# Nanobody variants against a SnoaL-like domain protein

The target was a SnoaL-like domain-containing protein from Alphaproteobacteria, and the sequence used may represent one domain of it. The binding site spanned helical segments and neighbouring loops.

Target sequence: MTVKLPQPLVDYFAAKNRHDIDGMLIPFSPHATVRDEGKTHQGAVAIRDWMEATTRKYRVTVEVADATADGNAWRVAGIVSGNFPGSPATLHYNFTLADEGITRLDIGA

Starting nanobody: QLQLVESGGGLVQAGGSMRLSCAASRNVAGMLVGWHRQAPGKQRELVAKIYGEATAYADSVKGRFTISRDNTKNTVYLQMNSLKVEDTAVYYCAAFDIVDSVTYWGQGTQVTVSS

Predicted complex (target, then binder):
């Protein structure tokens, strides 16, 4: 059964593909946690800094290839293109959602 | 410190419109500002939020409600159109200062939608 992405995730990926930092941040809870590249980014300032740095460095775009849901948890497979060796690559975005938006995002291969 | 004061609530018939205002005691342009609501017996839920030029809405209000701001007046608005009885709630304004990680809340304003 095809599962439609929740609006916060749709908004996040759309903003990411526009390289729109404010648009990428607004779907997140201000107290959210992001884990990417073995590092943890806690809270809105750290997450915004992470978004700015990774966008400046890689200029990535993401095509959603697959998504599965388990309660409030969402696993999204994204085909990621950008300024990095081996592009494009498939990355897995593991989101946790709550009423205030994305509360956790773990990105891995 | 930041003080937030909501106004504009009241009684309105279903299908009607209403605009809420959230007046801030100082500039909130760099903050994440949102409208939340709490219906009797329910948990408080996010309705809309604004950060910079970006906006986000709950699915239940998308297409009917619009969040906006006027930084010259330190005020954030919620325009509510096509109101439904289910929109009846106390509406709260909240501002989150991302620098100090503090959330400021207003006192709330009652919106009652009658059929």
């Amino acid at each position: 059964m095809t599962v439609k992405l929740p609006q916060p995730l749709v908004d996040y990926f759309a903003a990411k593909n526009r390289h729109d930092i404010d648009g990428m941040l607004i779907p997140f809870s201000p107290h959210a946690t992001v884990r990417d590249e073995g590092k943890t980014h806690q809270g809105a300032v750290a997450i915004r800094d992470w978004m700015e740095a990774t966008t400046r460095k890689y200029r990535v775009t993401v095509e959603v290839a697959d998504a599965t849901a388990d309660g409030n948890a969402w696993r999204v497979a994204g085909i990621v293109s950008g300024n990095f060796p081996g592009s494009p690559a498939t990355l897995h975005y593991n989101f946790t959602l709550a009423d205030e938006g994305i509360t956790r995002l773990d990105i891995g291969a | 410190q930041l003080q937030l004061v909501e106004s504009g609530g009241g009684l309105v018939q279903a299908g009607g419109s209403m605009r809420l205002s959230c007046a801030a005691s100082r500039n909130v342009a760099g903050m994440l500002v949102g409208w939340h609501r709490q219906a009797p017996g329910k948990q408080r839920e996010l309705v809309a939020k604004i950060y910079g030029e970006a906006t986000a809405y709950a699915d239940s209000v998308k297409g009917r409600f619009t969040i906006s701001r006027d930084n010259t007046k330190n005020t954030v608005y919620l325009q509510m159109n096509s109101l439904k009885v289910e929109d009846t709630a106390v509406y709260y304004c909240a501002a989150f200062d991302i620098v100090d990680s503090v959330t400021y809340w207003g006192q709330g304003t009652q919106v009652t939608v009658s059929s």

Residues are numbered sequentially along each chain, not by an antibody scheme. The target site comprised Q7, D22, G23, L25, I26, A44, V45 and R48 in helices, and P27, F28, P30, H31, D99 and E100 in loops. The starting nanobody met it mainly through CDR2 and CDR3.

All structures and outcomes here were computed, and none was tested experimentally. Each mutant was made from and compared with the reference, meaning the best design up to that point.

## F96Y

Binder F96, in CDR3, rested against target P30 and H31. Changing it to tyrosine left predicted affinity about the same, and the starting design remained the reference. Y96 kept the same contacts, which suggests that the ring did the work and the added hydroxyl contributed little.

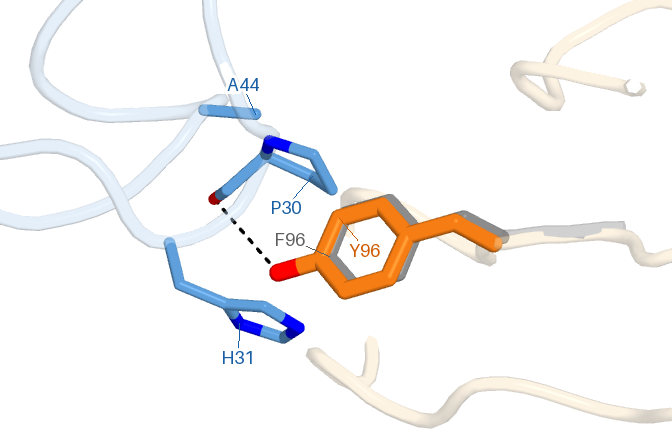
F96Y is shown with target P30, H31 and A44, with the old side chain in gray, the new one in orange and target residues in blue. Throughout, dashed lines are the polar contacts of just the one model drawn; the description keeps to bonds found in a majority of the models.

## I50Y

Binder I50, in CDR2, made only glancing contact with target I26. The tyrosine mutant was expected to be a much weaker binder and was set aside. It could not be placed reliably on the target. One possibility is that the larger ring disturbed the nanobody around the contact residues K49 and Y51.

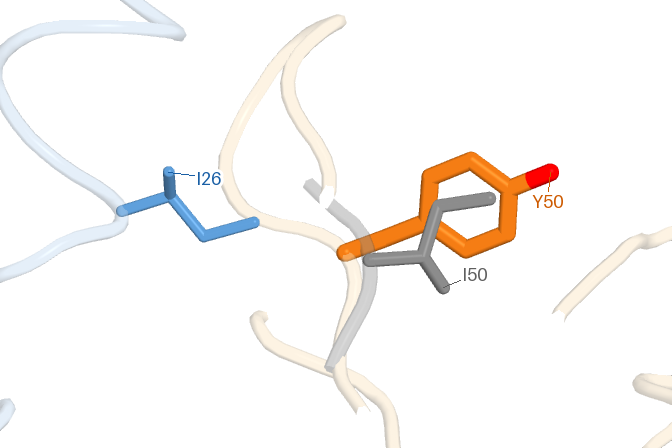
I50Y is overlaid on the earlier design's pose, beside target I26.

## Y51E

Binder Y51, in CDR2, lay against target D22, L25 and I26 and formed a hydrogen bond with R48. Predicted affinity was far lower with glutamate, so Y51 stayed. No well-defined complex emerged. The change probably removed a broad packing surface while bringing negative charge close to target D22.

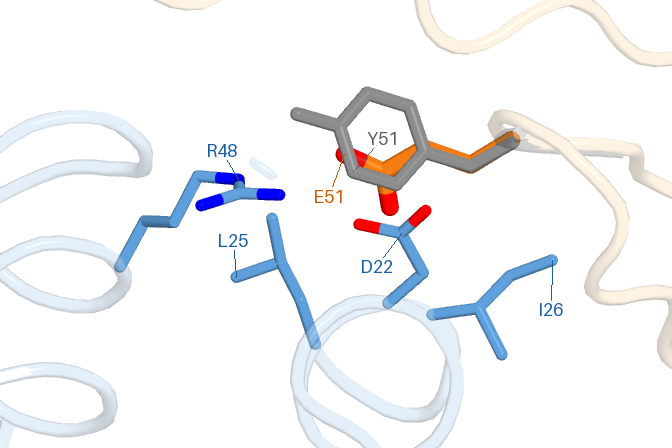
Y51E is overlaid on the earlier design's pose, with target D22, L25, I26 and R48.

## K49Q

Binder K49, in CDR2, formed hydrogen bonds to the backbone of target I26, F28 and E100 and also leaned on I26. Glutamine was expected to reduce affinity sharply and was not kept. The mutant's binding mode was uncertain. Lysine's charged tip can engage several backbone carbonyls at once, which a shorter, neutral amide probably could not match.

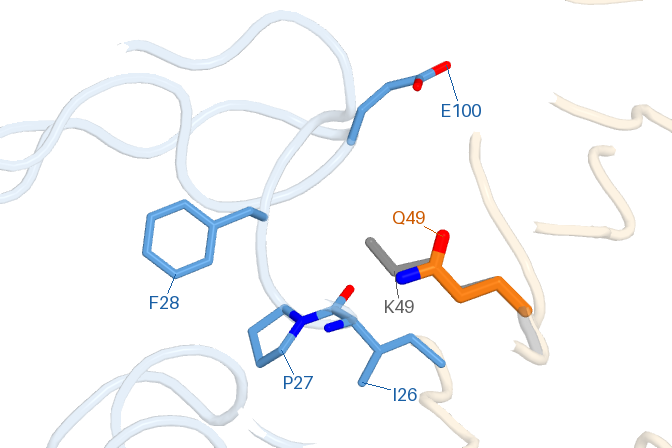
K49Q is superposed on the earlier design's pose, near target I26, P27, F28 and E100.

## L32I

Binder L32, in CDR1, had no consistent contact with the target. Isoleucine was expected to enhance affinity greatly, and this mutant became the reference. I32 made no consistent contact either, so the contacts did not explain the gain. Its branching close to the backbone may have helped to position the nearby binding loops.

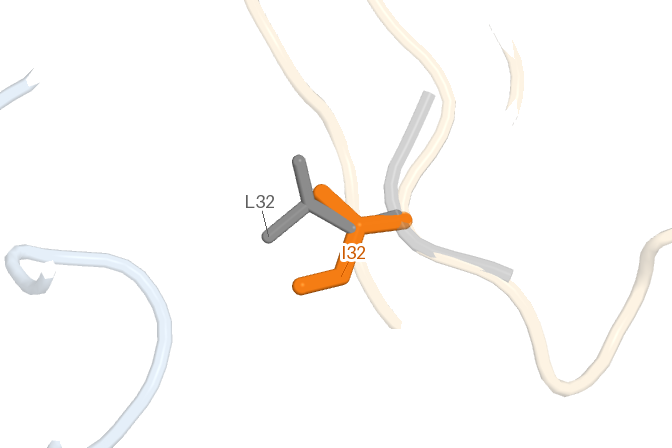
L32I is shown with no target residue close enough to be drawn.

## A54K

Binder A54, in CDR2, sat against target D22 and I26. With lysine there, predicted affinity was much lower, and the L32I design remained the reference. No dependable placement was obtained. Although lysine could in principle pair with target D22, its long side chain probably did not fit the space occupied by a methyl group.

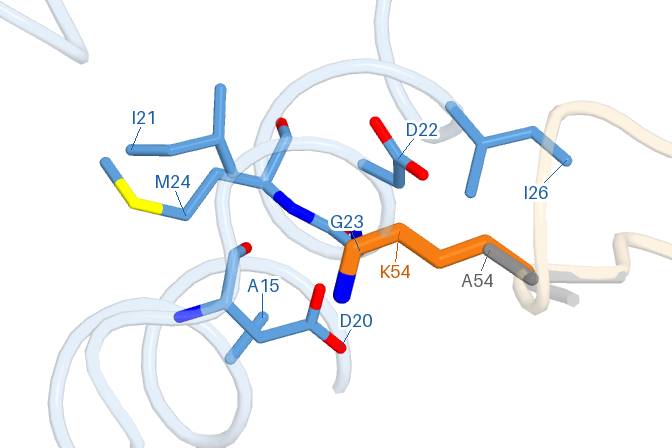
A54K is overlaid on the earlier design's pose, among target A15, D20, I21, D22, G23, M24 and I26.

## I98D

Binder I98, in CDR3, contacted target A44, V45 and R48. The aspartate mutant was expected to be a far weaker binder and was dropped. D98 retained only the V45 contact, while binder Y51 gained packing against target R48 and lost it against I26. A short, charged side chain appeared poorly suited to the nonpolar A44 and V45 surface, even with an arginine nearby.

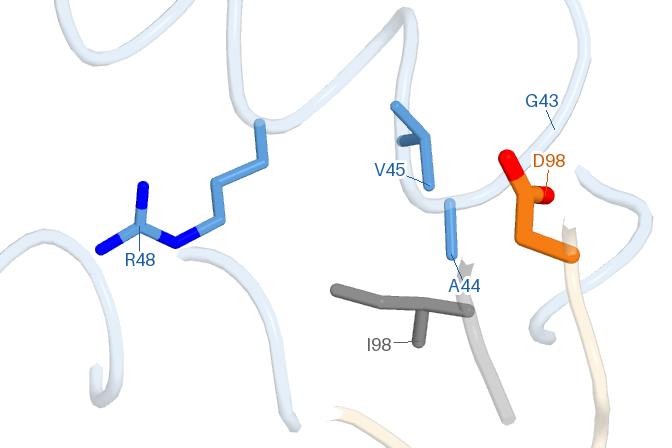
I98D is shown with target G43, A44, V45 and R48.

## K49L

Leucine replaced binder K49, which still touched target I26 and bonded to the backbone of I26, F28 and E100. Predicted affinity fell steeply, and lysine was retained. The mutant had no clear position on the target. Leucine's side chain cannot donate hydrogen bonds, and together with K49Q this pointed to a need for lysine's reach and charged amine.

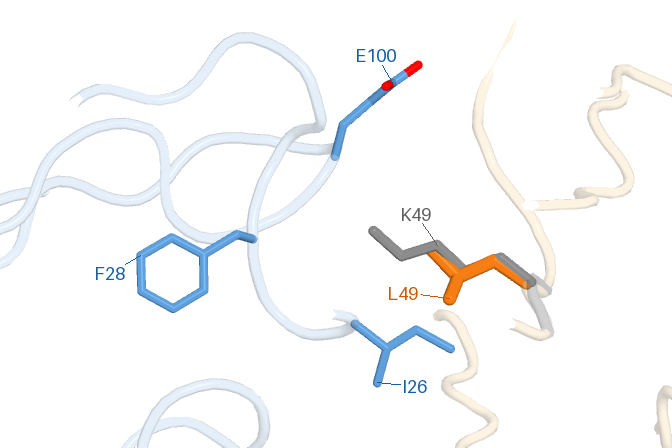
K49L is superposed on the earlier design's pose, with target I26, F28 and E100.

## G52Y

Binder G52, in CDR2, only grazed target D22. Predicted affinity was higher with tyrosine, making L32I+G52Y the reference. Y52 lay against D22, so the ring probably added contact surface where glycine had offered almost none.

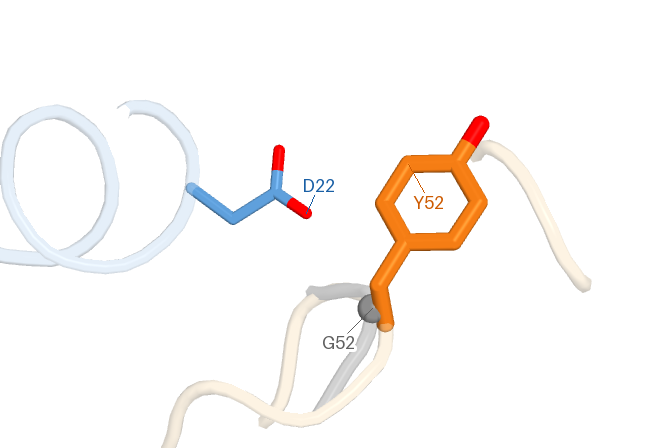
G52Y is shown beside target D22.

## F96L

Leucine took the place of binder F96, whose ring met target P30 and H31. The change was expected to reduce affinity substantially and was not carried forward. L96 reached P30 but no longer H31. Since tyrosine had been tolerated, the position seemed to need an aromatic face broad enough to span this target loop.

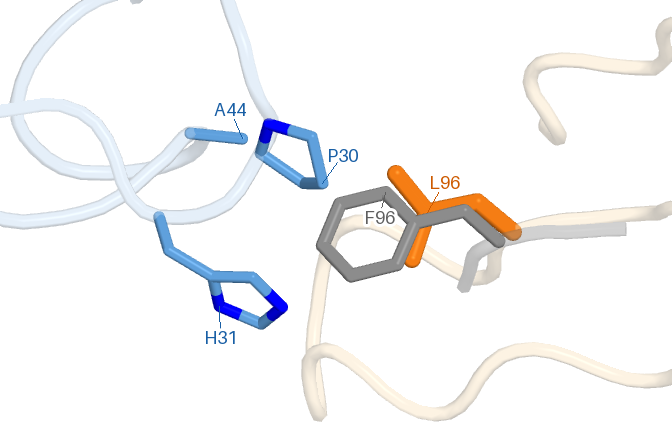
F96L is shown with target P30, H31 and A44.

## T55W

Binder T55, in CDR2, had marginal contact with target I26. Tryptophan gave a much lower predicted affinity, leaving the reference unchanged. W55 still only brushed I26, and neighbouring binder A56 lost its contact with that residue. The bulky ring may have shifted this stretch of CDR2 without adding useful surface.

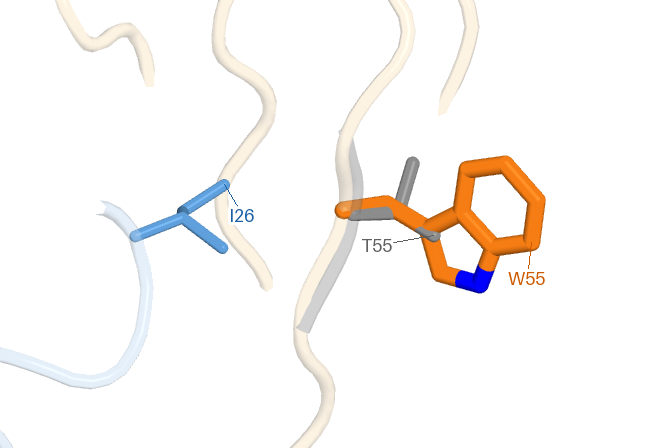
T55W is shown beside target I26.

## Y52N

Binder Y52, which rested on target D22, was changed to asparagine. This mutant was expected to be a much weaker binder, so tyrosine stayed. N52 still touched D22 and added a hydrogen bond to it, and binder E45 no longer lay near the like charge of target D99. Both differences would ordinarily seem favorable, so the contacts did not explain the loss. The ring's larger surface may have mattered more.

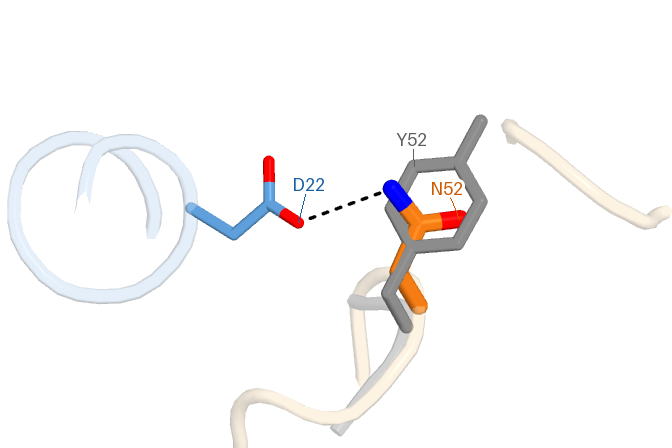
Y52N is shown next to target D22.

## A56V

Binder A56, in CDR2, touched target I26. A large drop in predicted affinity followed the change to valine, which was discarded. V56 contacted target D11 and P27 as well as I26, but the hydrogen bond between binder framework residue K62 and target Q7 disappeared. The added contacts may have reflected crowding that displaced this edge of the interface.

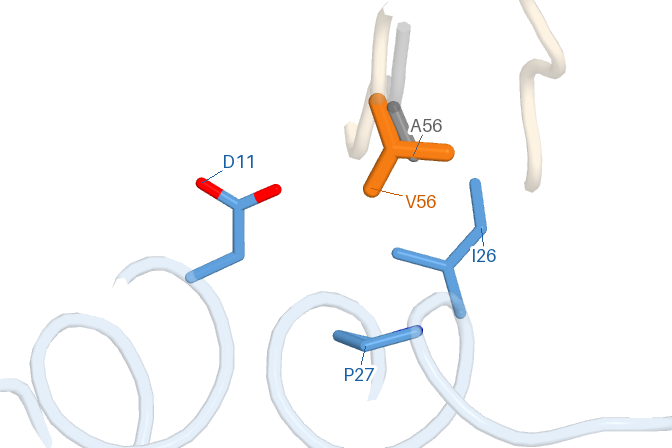
A56V is shown with target D11, I26 and P27.

## A54L

Leucine was substituted for binder A54, which adjoined target D22 and I26. It was expected to reduce affinity severely, and alanine was kept. The complex could not be modelled with confidence. Because charged lysine and nonpolar leucine fared similarly, side-chain size was the likeliest problem.

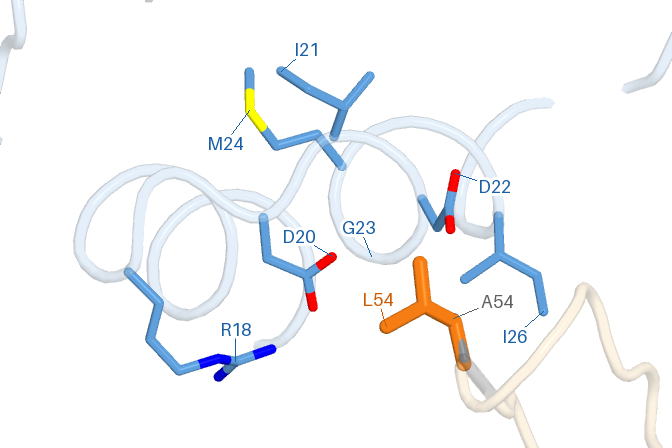
A54L is overlaid on the earlier design's pose, among target R18, D20, I21, D22, G23, M24 and I26.

## I98E

In the reference at this stage, binder I98 lay against target A44. Predicted affinity was far lower for the glutamate mutant, which was set aside. E98 touched target V45 instead of A44. The longer acid shared aspartate's large penalty, consistent with a nonpolar patch that gives a carboxylate little in return for shedding its water.

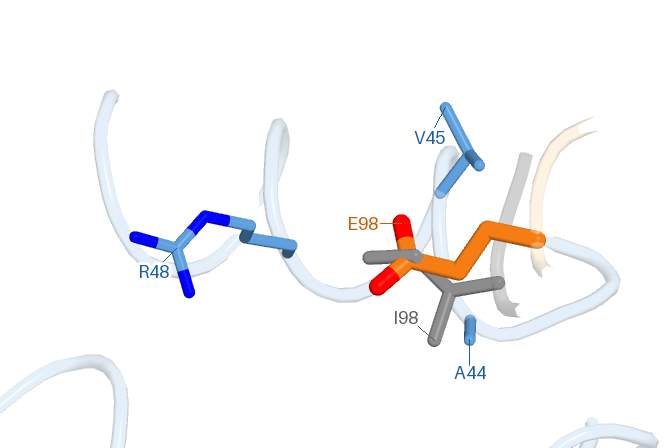
I98E is shown with target A44, V45 and R48.

## V99I

Binder V99, in CDR3, lay at the limit of contact with target V45. Isoleucine was expected to leave affinity essentially unchanged and was not adopted. I99 remained just as peripheral, so its extra carbon apparently found little to engage.

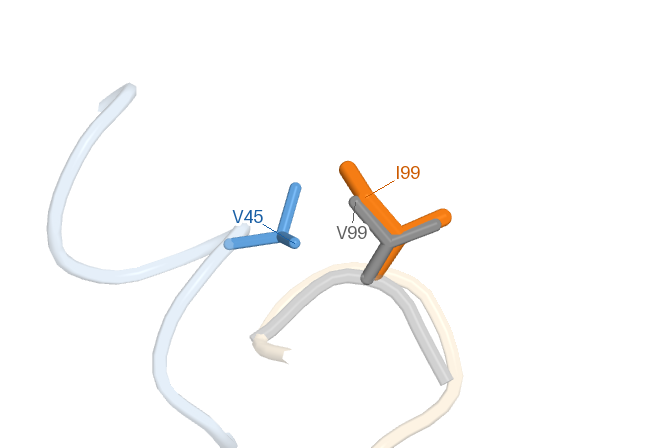
V99I is shown beside target V45.

## D100S

Binder D100, in CDR3, formed no lasting contact with the target. The serine mutant was expected to be a stronger binder and became the reference. S100 also lacked a lasting contact, leaving the gain without a direct explanation. Removing a negative charge might have altered the preferred shape of CDR3 or eased long-range repulsion from the site's acidic residues.

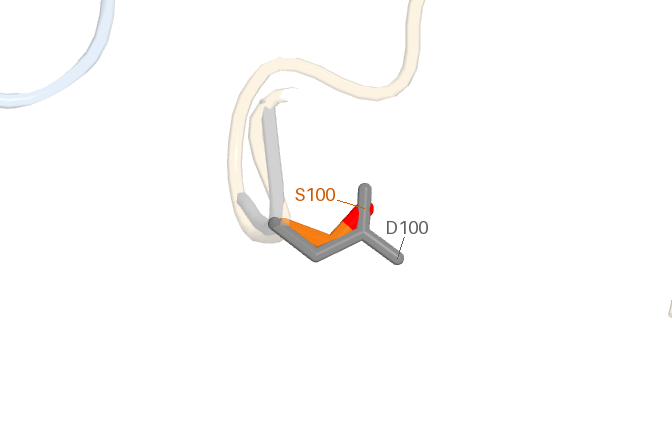
D100S is shown with no target residue near enough to appear.

## Y51M

Methionine replaced binder Y51, which covered target D22, L25 and I26. Predicted affinity was much lower, and the reference stood. M51 kept D22 and L25 but lost I26. Binder Y52 also lost contact with target D22, as did binder framework residues H36 and L46 with target E100. Taken with Y51E, this suggested that the rigid tyrosine ring helped to seat the wider interface in a way that neither flexible side chain could.

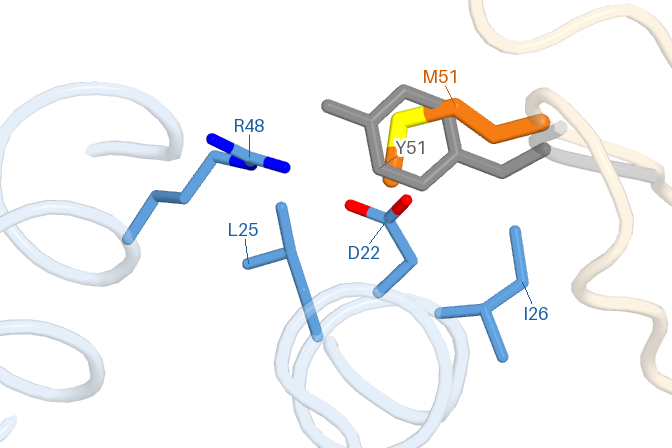
Y51M is shown with target D22, L25, I26 and R48.

## L32I+G52Y+D100S

The best design of the series carried L32I+G52Y+D100S, and its predicted affinity was far higher than that of the starting nanobody.

Final sequence: QLQLVESGGGLVQAGGSMRLSCAASRNVAGMIVGWHRQAPGKQRELVAKIYYEATAYADSVKGRFTISRDNTKNTVYLQMNSLKVEDTAVYYCAAFDIVSSVTYWGQGTQVTVSS

Its interface was modelled with confidence. Binder K49 bonded to the backbone of target I26, F28 and E100, while binder Y51, Y52, A54 and A56 together covered target D22, L25 and I26. In CDR3, F96 now met target P30 and A44, and I98 met A44 and V45.

The binder framework also took part. H36 and L46 lay against target E100, L46 formed a backbone hydrogen bond with target D99, and K62 touched target Q7. Binder E45 remained close to the like charge of target D99. Of the retained changes, only G52Y made steady contact with the target.

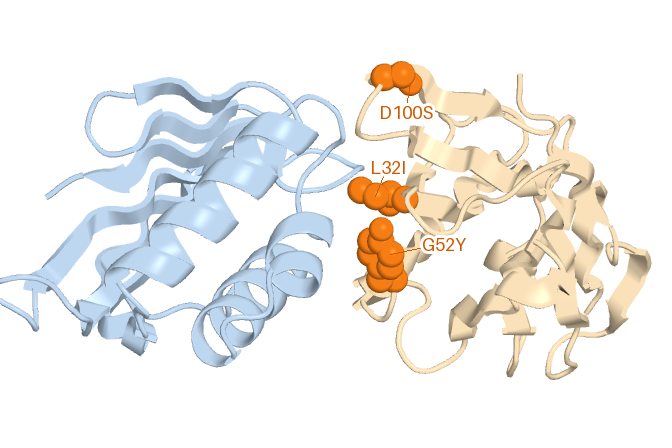
The whole final complex is shown with the target in pale blue, the binder in pale orange and the side chains that differ from the start as orange spheres.

## What the predictions favored for this target

The predictions favored a binder whose CDR2 fitted closely around target D22, L25 and I26. This called for lysine at binder position 49 to reach the target backbone, tyrosines at 51 and 52 for broad packing, and alanines at 54 and 56, where space appeared tight. In CDR3, they favored an aromatic ring at 96, either phenylalanine or tyrosine, against target P30, and nonpolar isoleucine at 98 against target A44 and V45. Away from direct contact, isoleucine at binder position 32 and serine at 100 were preferred for reasons that remained unclear, while valine and isoleucine served about equally at 99.

The predictions argued against added bulk at binder positions 50, 54, 55 and 56, acidic side chains at 51 and 98, neutral replacements for K49, and loss of the rings at 51, 52 and 96. An extra contact or hydrogen bond did not by itself raise predicted affinity, and side chains that preserved the close fit appeared to matter more.